User: The target is the 5-nitroimidazole antibiotic resistance protein from Dialister: MEMEHRPMRRKDRLVTEEGEIRRILDACGIVHLGLYDEGRIYVVPVNYSYTYEGGKLSLFFHGATAGLKRELIEKDGRAGFEMDTGEKVIPHDTNPALYTNAYMSIIGSGRISIIQGKEEKKEILTSFMKQISGKDWTITDGMLKGCEVYRLEADEFQAKRNCPGKRQ
The starting design is a 73-residue minibinder: GDPAMRAWFAAAGRLQDVAKRPGASEREFQEAAAELRRVLRESGLPPENAEDIYEAIASDFREIYEEVERRHQ

Predicted complex (target, then binder):
């Protein structure tokens, strides 16, 4: 039996170069979290910031001090995650069935914890708000009172792209 | 994240801008603080939590406002 090579799903879709991975992380803006709820999966979109150093990926996000997301994370920190750049249609000149989509994505899984230290929360939120708004925020103790800050440490992830018109 | 939290963070940011602006009036500060309070009340948080958060933030920026105003004189 000849081994079947699936076009666009194998190694030509994997992104492993650190700079390329950072470009995907910078481009997505929103990550979708899969949260565990006693055998069920709850999916929630969040804005994120990240660190990516030495092959280790951490995502940071924040939320209200009460609500389902917080409750699920406190109960069970396991999470899946997905982010993507959205799709761009890549037309084919003569055959519409060959139209396809360009996109870049990261998928993975890991564990979420709640950040406890006030100074660490302030640093993460300040950096996050600068990244999102371009503005230097003063994050006060009062503002922390209404905000939880979370860290997702990825146990594993894969970065991918689909650029079929650009394949070598 | 959270859309409601983004809304009151934005209102807190506007209060911060007023508090840090030399020569901002007490009325300007009170108007920005009232807006933050309103947005927190509409955030879906329990009313007691919304008030506690408002009071903490308003107190923090009140201190900043008074220091800036003192230096502006």
């Amino acid at each position: 039996m000849e081994m079947e090579h699936r076009p666009m799903r194998r190694k030509d879709r994997l992104v492993t170069e650190e700079g390329e991975i950072r470009r995907i992380l910078d481009a997505c803006g929103i990550v979708h979290l899969g949260l565990y709820d006693e055998g069920r999966i709850y999916v929630v979109p969040v804005n994120y910031s990240y660190t990516y150093e030495g092959g280790k990926l951490s995502l940071f996000f924040h939320g209200a001090t009460a609500g389902l997301k917080r409750e699920l994370i406190e109960k069970d920190g396991r999470a899946g995650f997905e982010m993507d750049t959205g799709e761009k249609v890549i037309p084919h000149d003569t055959n519409p069935a060959l139209y396809t989509n360009a996109y870049m994505s990261i998928i993975g899984s890991g564990r979420i914890s709640i950040i406890q230290g006030k100074e660490e929360k302030k640093e993460i939120l300040t950096s996050f708000m600068k990244q999102i708004s371009g503005k230097d925020w003063t994050i006060t103790d009062g503002m922390l009172k209404g905000c939880e800050v979370y860290r997702l440490e990825a146990d594993e992830f894969q970065a991918k792209r689909n650029c079929p018109g650009k394949r070598q | 994240g959270d859309p409601a939290m983004r809304a009151w963070f934005a209102a807190a940011g506007r209060l911060q801008d007023v508090a840090k602006r030399p020569g901002a009036s007490e009325r300007e500060f009170q108007e920005a603080a009232a807006e933050l309070r309103r947005v927190l009340r509409e955030s879906g948080l329990p009313p007691e939590n919304a008030e506690d958060i408002y009071e903490a933030i308003a107190s923090d920026f009140r201190e900043i406002y008074e220091e800036v105003e003192r230096r502006h004189q």
Where do they meet?

Model: Binder helices 1 and 3 lie against a target loop running from K135 to T140 and the helix after it, which includes G142, M143, K145 and G146. Binder helix 1 also reaches the target's C147 and a strand bearing H62 and G63. All structures and binding effects here are computed predictions, so experiments might show something different.

User: Taking that design as the baseline, is the G13S mutant predicted to be worse at binding the target?

Model: Yes, far worse in the prediction. G13, in binder helix 1, only grazes target K135 and W137, and with serine the binder has no reliable placement. The helix may pass too close to the loop to leave room for even a small side chain. Glycine stays.

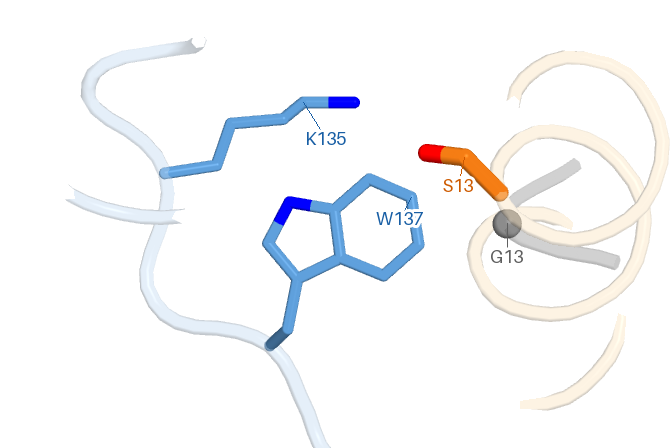
G13S beside target K135 and W137, with the old side chain in gray, the new one in orange and target residues in blue. These views use one predicted model apiece and draw its polar contacts as dashes; only those that persist from model to model count as bonds in the text.

User: Does F9P+D52G bring about stronger predicted binding than the baseline's?

Model: No, modelled binding weakens sharply. Binder F9 in helix 1 rests against target M129, M143 and C147, while binder D52 in helix 3 just brushes target K145. The mutant cannot be positioned with confidence. Proline removes a large hydrophobic group, and both proline and glycine tend to destabilize helices, so either substitution could be responsible. Neither is kept.

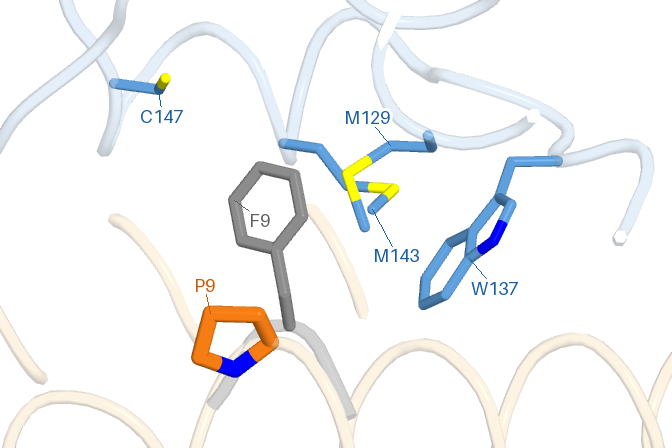
F9P laid onto the earlier design's pose, with target M129, W137, M143 and C147.

User: Following K20H, how does the binder compare with the baseline?

Model: It is predicted to bind worse. K20 in binder helix 1 hydrogen-bonds to target T138, which histidine hardly reaches. Binder Q16 gains a hydrogen bond to the backbone of target D136, but binder D60 loses its bond to the backbone of target G142. Lysine's length probably matters for reaching T138, and K20 remains.

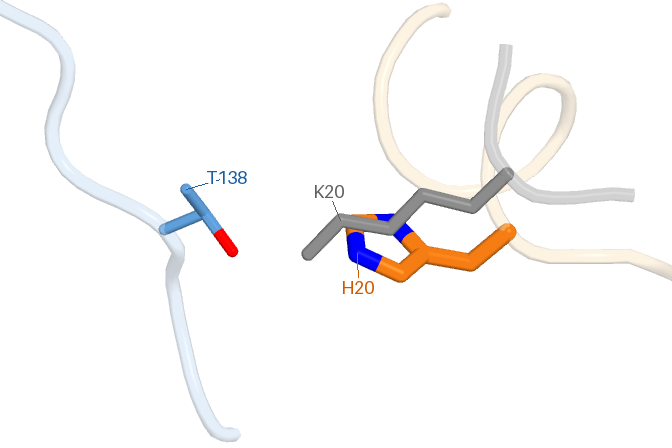
K20H next to target T138.

User: Tell me what A56S does to affinity for the target.

Model: It leaves predicted affinity about unchanged. At this position in binder helix 3, serine sits against target K145 just as alanine does, so either small side chain seems to fit. Elsewhere, binder D52 gains a salt bridge with K145, and binder R6 loses a hydrogen bond to target N47. The baseline keeps alanine.

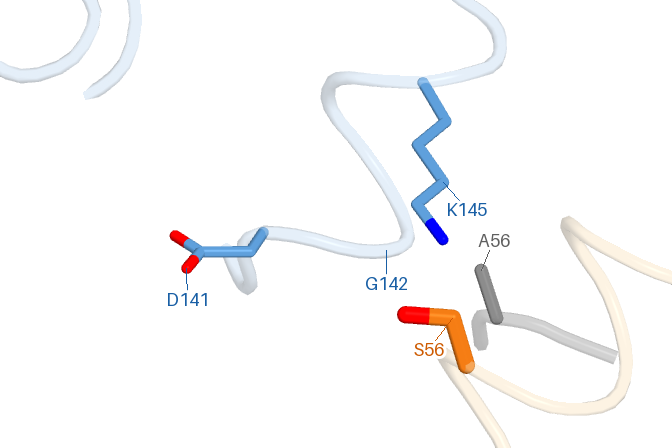
A56S with target D141, G142 and K145.

User: Will D60K let the binder engage the target more strongly?

Model: No, it is expected to bind much less strongly. D60 in binder helix 3 lies against target T140 and hydrogen-bonds to it and to the backbone of target G142. With lysine, no dependable binding arrangement emerges. A short carboxylate suits the hydrogen-bond donors at the start of a helix, and a long, positive side chain presumably cannot fill that role. D60 stays.

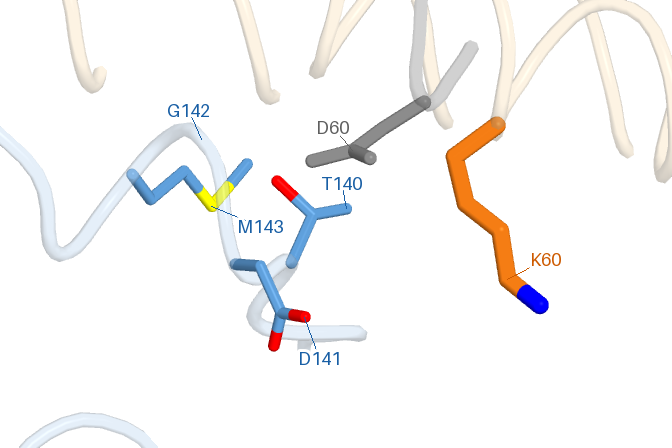
D60K with target T140, D141, G142 and M143.

User: Is the W8F+N49H mutant predicted to be worse at binding than the baseline?

Model: No, it is predicted to be better, and it becomes the baseline. In binder helix 1, F8 covers target G146 as tryptophan does. In binder helix 3, N49 has no lasting target contact, whereas H49 lightly touches target T65 and K145. Binder M5 also gains contact with target A64, and binder F9 with target H62, while binder R6 loses its bond to target N47. The smaller ring may let helix 1 settle toward the strand, but the credit cannot be assigned to either substitution.

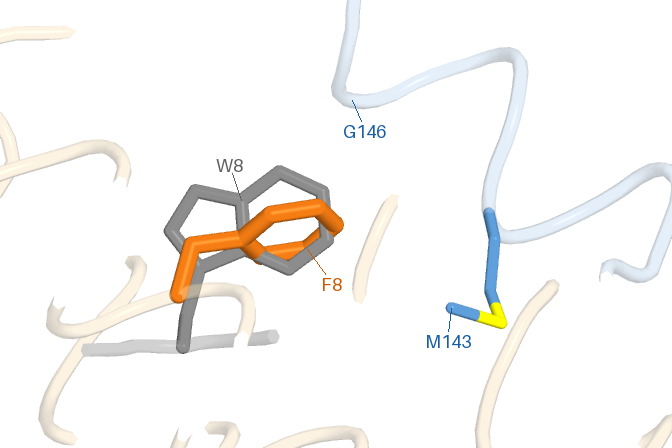
W8F with target M143 and G146.

User: Does H49R+A56G bring about stronger predicted binding than this new baseline's?

Model: No, computed binding weakens greatly. Binder R49 hydrogen-bonds to the backbone of target K145, and binder D52 forms a salt bridge with that lysine, but G56 loses the contact alanine makes with it. Lost packing and a more flexible helix could outweigh the polar gains, though arginine may carry its own cost. The pair is dropped.

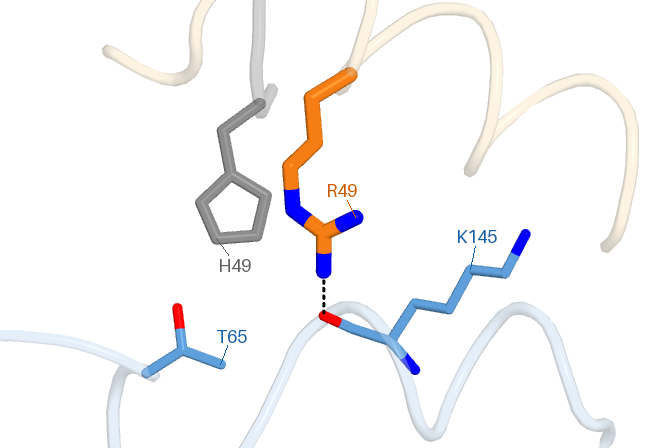
H49R with target T65 and K145.

User: Following Q16G+D60A, how does binding compare with the baseline?

Model: It is modelled as far worse. Q16 in binder helix 1 leans on target W137 and T138 and hydrogen-bonds to the T138 backbone, while binder D60 bonds to target T140 and G142. Neither replacement has a side chain able to make those bonds, which may be why the mutant finds no convincing placement. The individual effects cannot be separated, and the baseline stands.

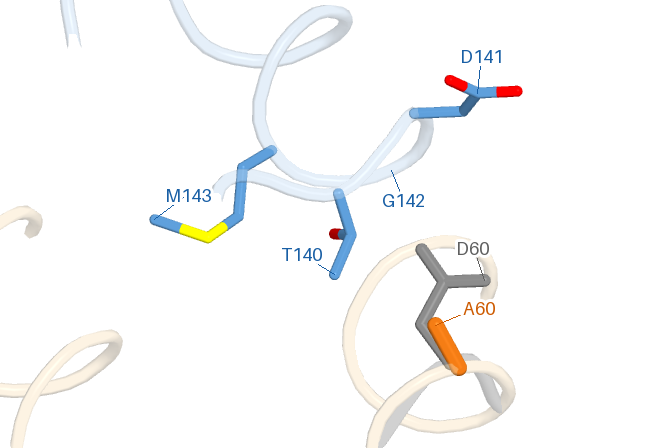
D60A laid onto the earlier design's pose, with target T140, D141, G142 and M143.

User: What does M5Y do to affinity?

Model: It raises predicted affinity, and the substitution is carried forward. Tyrosine in binder helix 1 keeps methionine's contacts with target H62, G63, A64 and C147, and adds a hydrogen bond to H62. Binder G1 also gains a backbone-to-backbone hydrogen bond with target P45, though binder F9 loses contact with target M143. A broad ring with a polar tip appears to suit this partly polar patch.

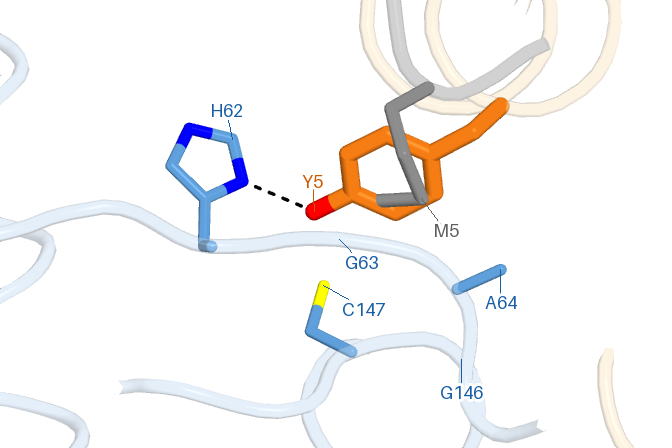
M5Y with target H62, G63, A64, G146 and C147.

User: Will Y5L let the binder engage the target more strongly?

Model: No, far less strongly, by the prediction. Leucine still meets target H62 and G63, but gives up the hydrogen bond to H62 and the contacts with A64 and C147. Binder F9 trades target M129 for M143. Leucine probably lacks the reach that lets both methionine and tyrosine span this patch, so Y5 is retained.

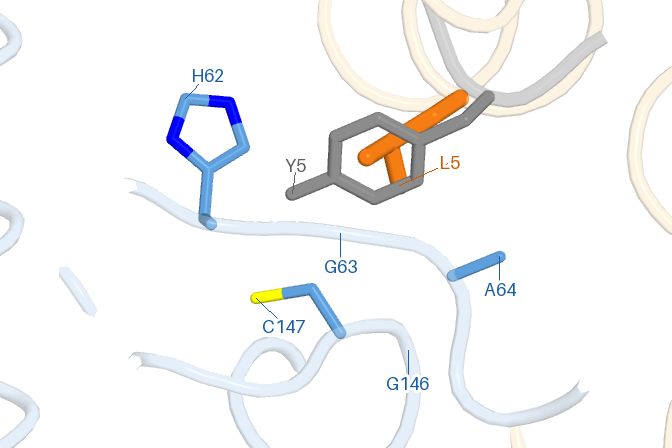
Y5L with target H62, G63, A64, G146 and C147.

User: Is the Q16F mutant expected to bind worse than the baseline?

Model: Yes, it is expected to be much worse. Binder Q16 fits against target W137 and T138 and bonds to the T138 backbone, whereas the mutant's position on the target is uncertain. Phenylalanine's ring cannot supply that hydrogen bond and may also crowd the loop. Glutamine stays.

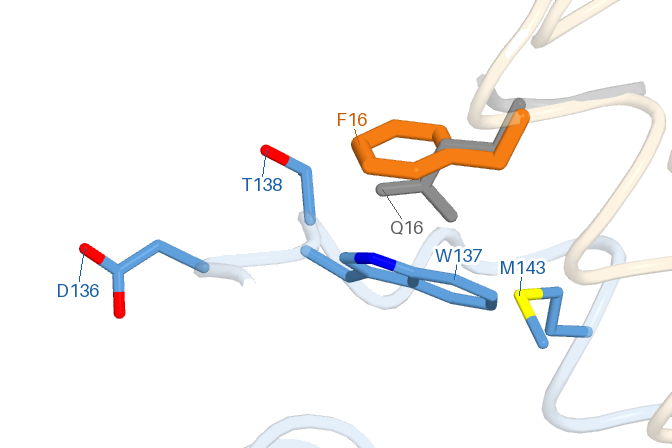
Q16F with target D136, W137, T138 and M143.

User: Does Q16H bring about stronger predicted binding?

Model: No, predicted binding roughly matches the baseline's. Histidine preserves the contacts with target W137 and T138, including the backbone hydrogen bond, although binder G1 loses its bond to target P45. Set beside Q16F, this suggests that a ring is acceptable here if it is compact and can hydrogen-bond. The baseline keeps Q16.

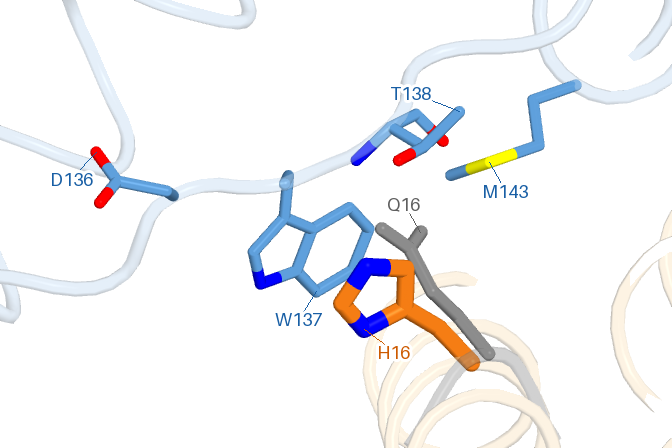
Q16H with target D136, W137, T138 and M143.

User: Following F9M, how does the binder compare with the baseline?

Model: It is computed to bind better and becomes the new baseline. Binder F9 contacts target H62, M129, W137 and C147, while methionine keeps only H62 and W137. The bond from binder G1 to target P45 also disappears. These losses do not explain the gain, though a flexible side chain might fit with less strain.

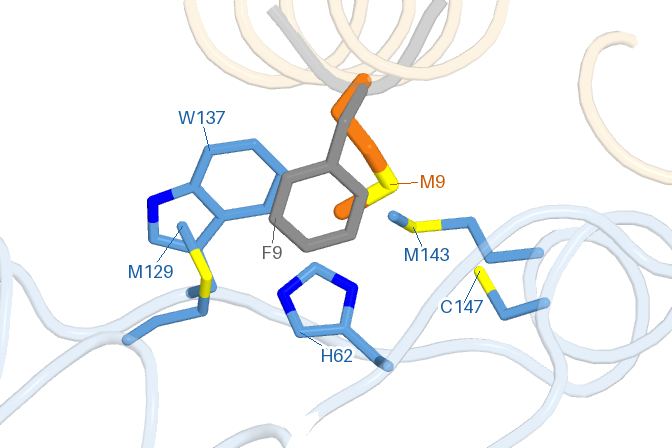
F9M with target H62, M129, W137, M143 and C147.

User: Tell me what I57V+E63P does to affinity.

Model: It leaves modelled affinity about the same. Both positions lie in binder helix 3. Valine nestles against target G142 and M143 as isoleucine does, and neither glutamate nor proline at binder position 63 has a persistent target contact. Proline may be tolerated because it falls beyond the helix's contacting stretch. The pair is not adopted.

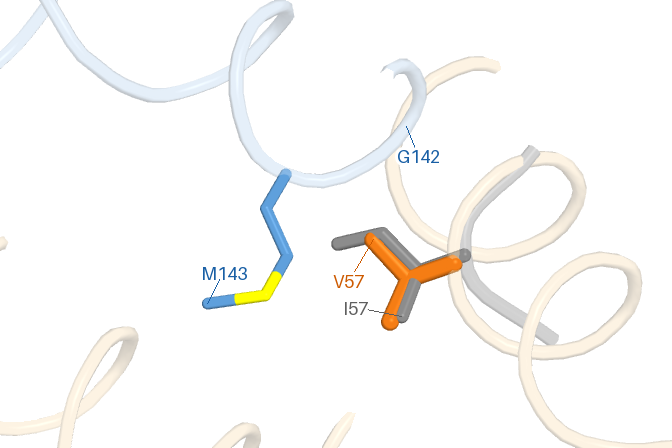
I57V with target G142 and M143.

User: Will Y5L+A56G let the binder engage the target more strongly?

Model: No, it is predicted to bind far less strongly, and the baseline stands. Binder Y5 spans target H62, G63, A64 and C147, and binder A56 rests on target K145, but the mutant has no trustworthy bound position. Y5L alone is already very costly on an earlier baseline, so it may account for much of this, leaving the effect of A56G unclear.

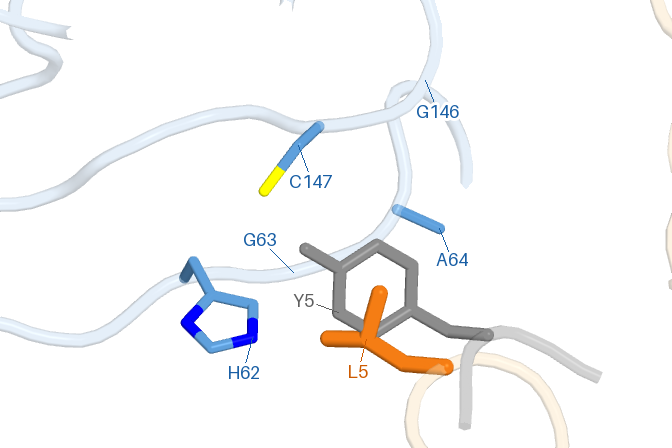
Y5L beside target H62, G63, A64, G146 and C147.

User: Which design comes out best overall?

Model: The one carrying M5Y+W8F+F9M+N49H, which has a confidently modelled interface and is predicted to bind far better than the start. Its sequence is: GDPAYRAFMAAAGRLQDVAKRPGASEREFQEAAAELRRVLRESGLPPEHAEDIYEAIASDFREIYEEVERRHQ

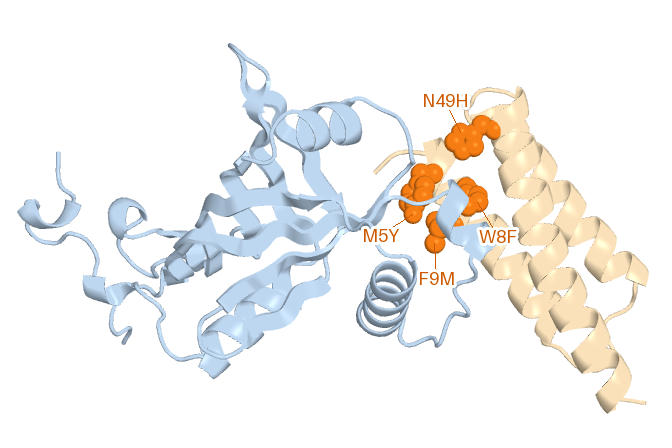
The whole final complex, with the target in pale blue, the binder in pale orange and side chains that differ from the start as orange spheres.

User: What does this target want from a binder?

Model: On binder helix 1, the predictions favor tyrosine at position 5, bonding to target H62 and reaching C147, and methionine at 9 against target H62 and W137. Where that helix passes the target loop, they favor glycine at 13, glutamine or histidine at 16 and lysine at 20, the latter positions hydrogen-bonding to target T138. Binder F8, over target G146, and binder H49 are supported only as a pair.

On binder helix 3, they favor aspartate at 60 for target T140 and G142, alanine or serine at 56 against target K145, and isoleucine or valine at 57 against target G142 and M143. Binder D17 forms a salt bridge with target K135, and binder I53 and F61 add hydrophobic packing, but alternatives there are untested.

The predictions argue against leucine at binder position 5, serine at 13, phenylalanine at 16, histidine at 20 and lysine at 60. New glycines or prolines at contacting helix positions also look risky, although that evidence comes only from paired substitutions.